# Editing a nanobody against a Novosphingobium MarR-type protein

The target is an HTH marR-type domain-containing protein from Novosphingobium.

Target sequence: MYEARRRRDTASPIKGLFGEPGWDILLDLFIARKTRTALQVSSVCAGAGLPSTTVLRWIARLEREGLIVRVADQEDARRRYVSLTAKGLRLTTSLLDAIGSIG

Starting nanobody, numbered sequentially along the chain: QVQLQESGGGLVQPGGSLRLSCAASGSILHIYLMGWYRQDPGKGRELVALITSLGRALYAGSVKGRFTISRDNAKNTVYLEMSSLKPEDTAVYYCNALARIGPGLIRAFWGQGTQVTVSS

Predicted starting complex, target first:
């Protein structure tokens, strides 16, 4: 039986930046990256269970912090994809290290 | 303070199906991830499946297409629907959750494990 890990160092050092939607968005993008799934902004908004305007504000905030990037679809500029930057990947990975390998 | 309670394991024939459940209880502010890991005797734990609070799932290659993870955020409960079970799926299955339990306090929690045995 594994014991629960008691590590306070898994908390984000960027206080107040990451409410529940911020970390949820980063983790969703992390999983999408692992599955090689391109996520549209609209898909993130639909899955969040929050008003689209609220989710878009969090996406903009994460982008300003250099953690994610939005890129227009080459075939349809009205579509925008989101993905983690290298900084976002490092931050999200450090949080997940507390629960073990994801593979 | 936070407890994960697994259920649904057992003995099943090859090709059979099982459904695992795991409920999280206690002082929990938010659950970011829930998932399932499994472990053979004498080996390390391996990921089976993870699911985000937004419903995005990740599967180990060996179970993709046969297992389905889902979660009910209102009940803090995660499920694993296992079908087309093989002897290689025999293991102890552990529930896992990554949760916020206080200001700046995010921790991983594990269940006690439930045995799944696939044998003819």
């Amino acid at each position: 039986m594994y014991e629960a890990r008691r590590r306070r160092d898994t908390a984000s050092p960027i206080k107040g930046l990451f409410g529940e939607p911020g970390w949820d968005i980063l983790l969703d993008l992390f999983i999408a990256r692992k599955t090689r799934t391109a996520l549209q902004v609209s898909s993130v908004c639909a899955g969040a269970g929050l008003p689209s305007t609220t989710v878009l504000r969090w996406i903009a905030r994460l982008e300003r912090e250099g953690l994610i990037v939005r890129v227009a679809d080459q075939e349809d500029a009205r579509r925008r994809y989101v993905s983690l930057t290298a900084k976002g990947l490092r931050l999200t990975t450090s949080l997940l290290d507390a629960i073990g390998s994801i593979g | 303070q936070v407890q994960l309670q697994e259920s649904g394991g057992g003995l099943v024939q090859p090709g059979g199906s099982l459904r695992l459940s795991c409920a999280a209880s206690g002082s929990i502010l938010h659950i970011y991830l829930m998932g399932w890991y499994r472990q053979d005797p004498g080996k390390g734990r391996e990921l089976v499946a993870l699911i985000t609070s937004l419903g995005r799932a990740l599967y180990a290659g060996s179970v993709k297409g046969r297992f389905t993870i889902s979660r009910d955020n209102a009940k803090n409960t995660v499920y694993l629907e296992m079908s087309s079970l093989k002897p290689e799926d025999t293991a102890v299955y552990y529930c896992n959750a990554l949760a916020r339990i206080g200001p700046g306090l995010i921790r991983a929690f594990w269940g006690q494990g439930t045995q799944v045995t696939v044998s003819s």

All structures and binding effects here are computed rather than measured.

1. Should T52S+L58A be adopted, the target is predicted to be held about as tightly as by the starting design. In CDR2, serine keeps the threonine's hydrogen bond to target D28 but leaves target I31, which the shortened residue 58 now only grazes. The pose shifts, and binder L54 gains target V44 while binder L98 loses target L95, perhaps an even exchange. Neither edit is kept.

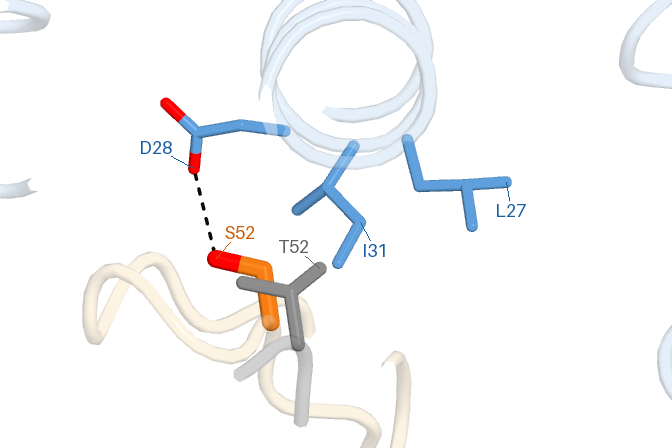
T52S beside target L27, D28 and I31, with the old side chain gray, the new one orange and target residues blue. Here and below, any dashes link polar atoms that lie close in one sampled model; the discussion ignores those that don't recur across predictions.

2. As far as predicted binding goes, S53W+G102S is beneficial. Position 53 trades a hydrogen bond to target D24 for packing against it, while position 102 has no stable contact before or after. Binder Y37 also gains a hydrogen bond to the backbone of target S101, and binder A108 meets target A98. The broad indole may explain the gain, though it is not tested alone. Both edits carry forward.

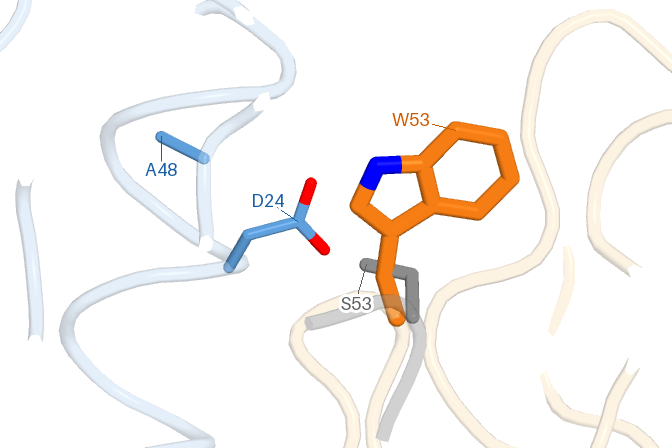
S53W with target D24 and A48.

3. If L50M+L58F is applied to the best design so far, predicted binding goes down. Residue 50 exchanges target I99 for I31, and residue 58 leaves target I102 for K34 and T35. Binder L47 loses target I102 too, so the cost may be poorer cover of those two nonpolar residues, I99 and I102. The edits are dropped.

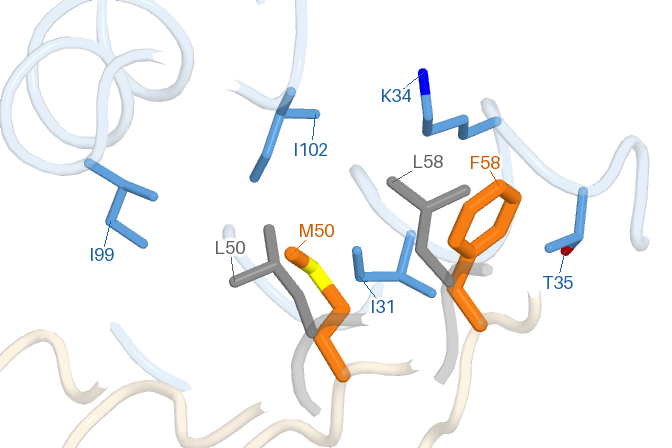
L50M+L58F among target I31, K34, T35, I99 and I102.

4. With L33W+R100D+G104W, we expect the target to be held far more weakly. Binder R100 had a salt bridge to target E20, which an aspartate cannot replace and would tend to repel. Residue 33 moves from target L27 to I31, L96, S101 and I102, while residue 104 stays marginal. In the shifted pose, binder L50 and L98 lose hydrophobic contacts. Charge and bulk could both be responsible, and nothing is kept.

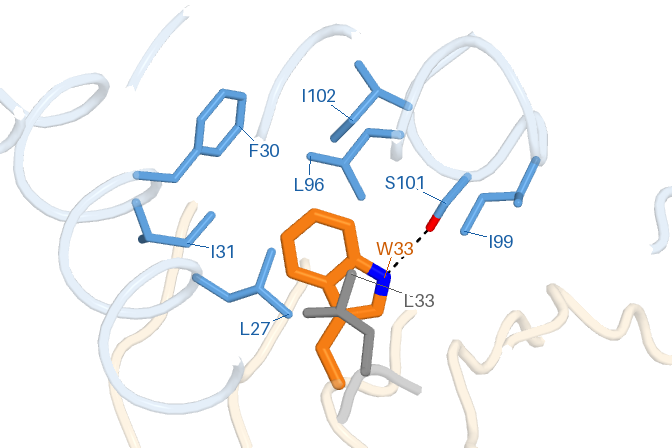
L33W with target L27, I31, L96, S101 and I102.

5. For binding the target, I28A+L54F is computed to be beneficial. Binder position 28 makes no lasting contact either way. At 54, phenylalanine retains the leucine's contacts with target D24, D28 and A48 and adds I25 and G47, so wider packing is a plausible explanation. This variant becomes the best design so far.

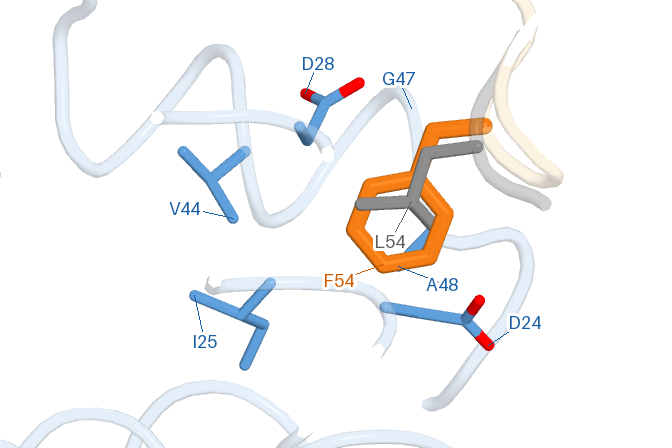
L54F against target D24, I25, D28, G47 and A48.

6. Apply T52S+F54S+I106L, and modelled binding goes up. Position 54 gives up most of its packing and 52 leaves target I31, but both serines hydrogen-bond to target D28, as suits hydroxyls beside a carboxylate. In CDR3, residue 106 keeps target W23 and adds target L95 and a main-chain hydrogen bond with target T10. The pose shifts, bringing binder L58 onto target K34 and binder R56 off target A32. We cannot divide the credit, and all three edits carry forward.

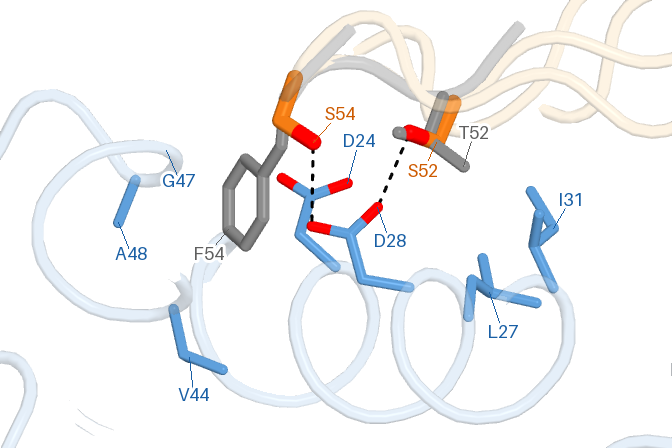
T52S+F54S around target D24, D28, I31 and G47.

7. Should R56M+F109Q be adopted, the predicted hold on the target stays about the same. Methionine covers target D28, I31 and L39 as arginine did, and adds A32. Residue 109 loses only a glancing touch on target R7. This suggests that a long side chain matters more at 56 than a charge. The best design so far is unchanged.

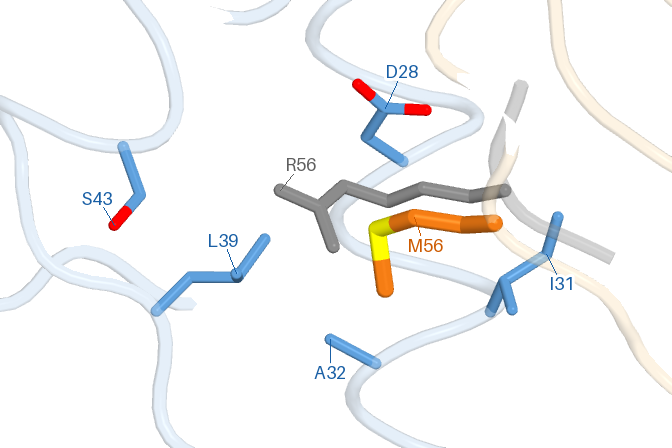
R56M with target D28, I31, A32 and L39.

8. In terms of predicted binding, L33V+R56G is strongly detrimental. Valine still reaches target L27, but glycine leaves only a trace of the packing that residue 56 made on target D28, I31 and L39. Binder L58 also loses target I31, although binder W110 picks up target I102. The missing side chain at 56 seems the likelier cause, and both edits are discarded.

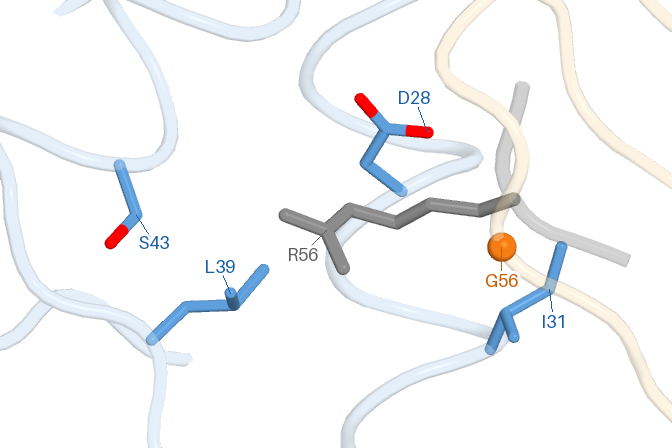
R56G with target D28, I31, L39 and S43.

9. If Y32F+L33F+S52W is applied, computed binding falls sharply. No reliable pose emerges, so only the old contacts can be read: binder Y32 lay across target E20, W23, D24 and L27, and binder L33 against target L27. Tryptophan at 52 removes the hydroxyl that bonded to target D28 and may crowd that site. The variant is set aside.

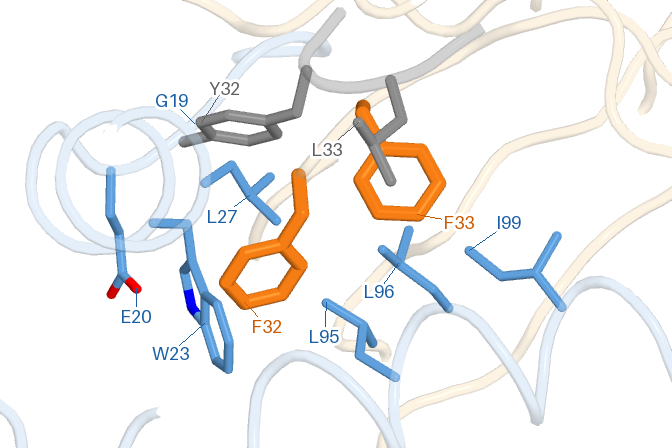
Y32F+L33F near target E20, W23, L27 and I99.

10. Should H30Y+R107E be adopted, a much weaker hold is predicted. Tyrosine preserves the histidine's hydrogen bond to target D24 but loses target E20. Residue 107 gives up a salt bridge to target D9 and packing on the like-charged R7, pairing instead with target R6. The pose shifts and binder W53 comes off target D24. The new ion pair apparently cannot repay these losses, and neither edit stays.

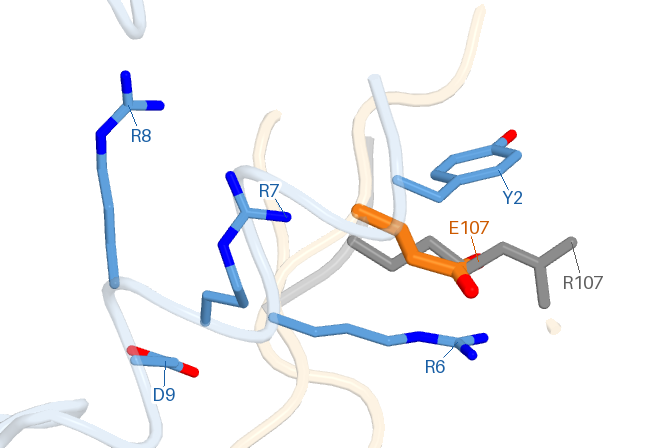
R107E beside target R6, R7, R8 and D9.

11. As far as modelled binding goes, L98F+F109M is roughly neutral. Phenylalanine sits on target L95 and I99 just as leucine did, and residue 109 loses its faint contact with target R7. A shift in pose puts binder W110 on target I102 and takes binder Y32 off target L27, changes that may cancel. The best design so far stands.

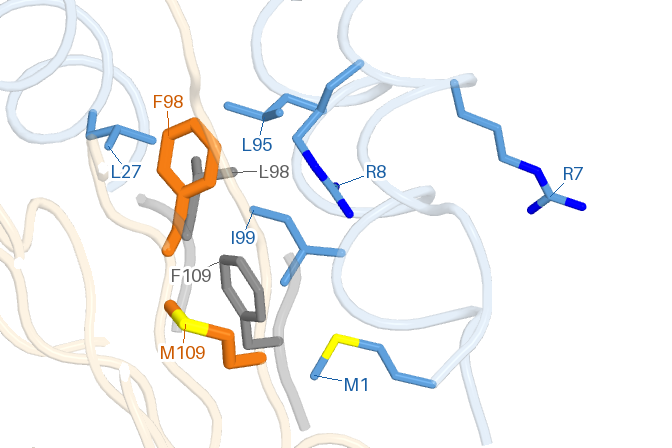
L98F+F109M with target R7, L27, L95 and I99.

12. With S52Y+N96L+G104S applied, predicted binding drops steeply, and the complex is too uncertain to show new contacts. Previously, binder S52 bonded to target D28, binder N96 just brushed target I99, and binder G104 paired its backbone with target S12. A ring may not fit at 52, or the loop may need glycine's freedom at 104. None is retained.

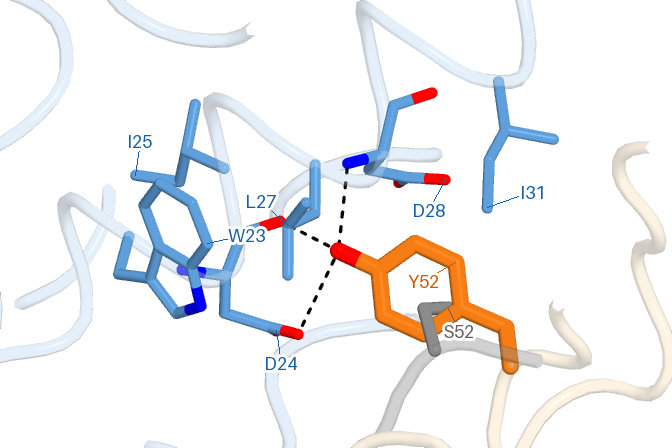
S52Y near target D24, L27, D28 and I31.

13. Should Y32F+L33Y be adopted, we expect the target to be held far more loosely. Without its hydroxyl, residue 32 keeps target W23 and D24 but loses E20 and L27. The larger residue 33 still meets target L27, but the pose moves and binder L98 leaves target L95. Either edit could be disturbing a close fit against the helix, and both are dropped.

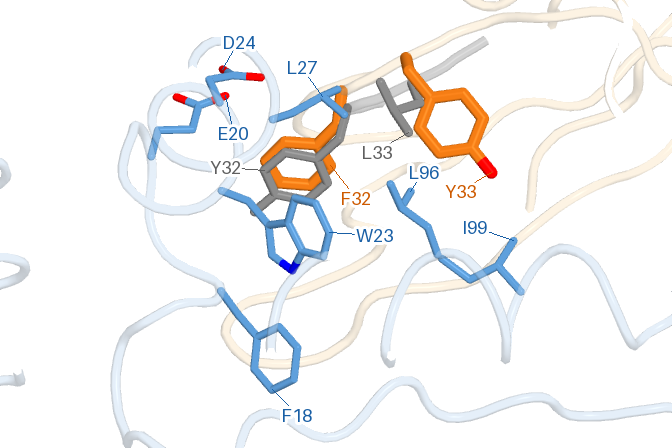
Y32F+L33Y with target E20, W23, D24 and L27.

14. For predicted binding, H30Y+L106F+R107K is detrimental. Tyrosine reproduces the histidine's contacts here. Residue 106 keeps target W23 but loses L95 and the backbone bond to T10, and lysine at 107 fails to maintain the salt bridge to target D9. Binder L58 also slips off target I31. A less well seated CDR3 is a reasonable reading, and the edits are not kept.

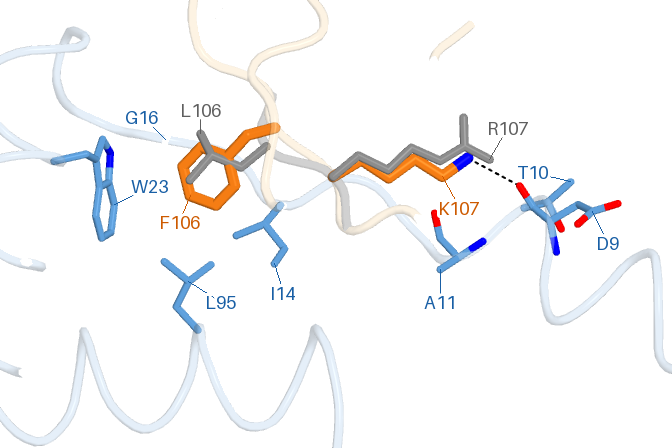
L106F+R107K beside target D9, T10, W23 and L95.

15. If L29I+Y32R+L105R is applied, binding is predicted to go down. Residue 29 had little contact to lose. Binder R32 forms salt bridges with target E20 and D24, and the formerly peripheral residue 105 forms one with target D9. However, the tyrosine's packing on target W23 and L27 disappears, as do the hydrogen bond from binder H30 and the packing from binder W53 to target D24. The added salt bridges seem worth less than what is displaced, so the best design so far remains.

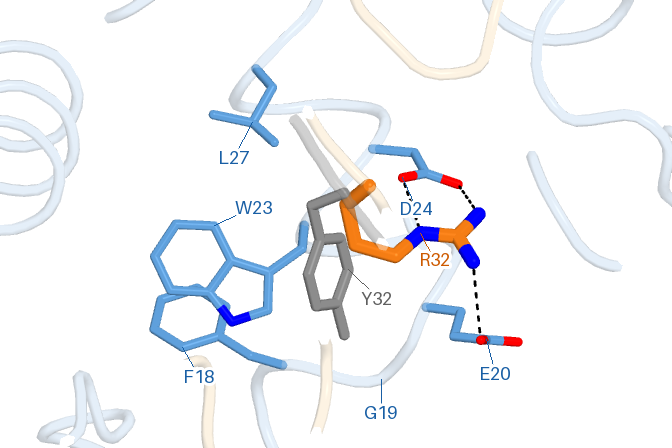
Y32R among target E20, W23, D24 and L27.

16. With Y32R+S54I+A108L, the computed hold on the target is far weaker. There is no trustworthy pose to explain why. The edits remove the ring at 32 and the hydroxyl at 54 that bonded to target D28, and they enlarge an alanine already resting on target I99. Any of these could contribute, and all are discarded.

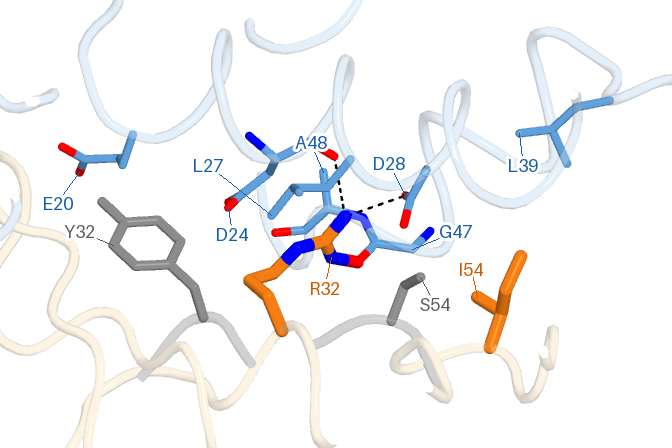
Y32R+S54I near target E20, D24, D28 and G47.

17. As far as binding the target goes, S54E+L98F is predicted to be highly detrimental, and the nanobody cannot be placed with confidence. L98F was tolerated against target L95 and I99 in variant 11, so suspicion falls on S54E. It replaces a hydrogen-bond donor to target D28 with a carboxylate that would probably repel it. Neither edit is kept.

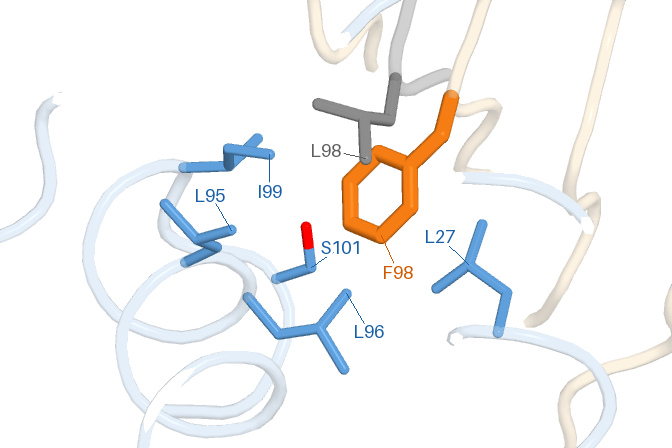
L98F with target L27, L95, L96 and I99.

The best design overall is variant 6, which carries I28A+T52S+S53W+L54S+G102S+I106L. It is predicted to bind far better than the starting nanobody, with a confidently modelled interface.

Final sequence: QVQLQESGGGLVQPGGSLRLSCAASGSALHIYLMGWYRQDPGKGRELVALISWSGRALYAGSVKGRFTISRDNAKNTVYLEMSSLKPEDTAVYYCNALARISPGLLRAFWGQGTQVTVSS

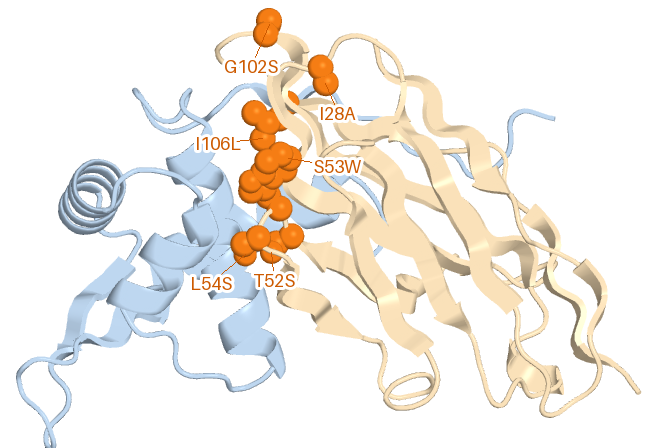
The whole final complex, with the target pale blue, the binder pale orange and side chains that differ from the start as orange spheres.

Along the target's acidic stretch of E20, D24 and D28, the predictions favor hydrogen bonds surrounded by packing. Binder H30 bonds to target D24, binder W53 lies against it, and binder R100 pairs with target E20. Small hydroxyl side chains at binder 52 and 54 suit target D28, although phenylalanine at 54 also appears in an improved variant.

For the neighbouring nonpolar surface, they favor binder Y32 over target W23 and L27, binder L33 on target L27, and a long arginine or methionine at binder 56 that joins binder L58 on target I31. Target L95 and I99 accept leucine or phenylalanine at binder 98, with binder A108 alongside. Binder G104, L106 and R107 hold target residues 9 to 12 through backbone hydrogen bonds and a salt bridge.

The predictions disfavor variants with aromatics at binder 52, acids at 54, 100 or 107, glycine at 56, or replacements for Y32 or L33. Those edits all came with others, so each warning is an inference, as is the broader lesson that new salt bridges did not make up for lost packing and hydrogen bonds.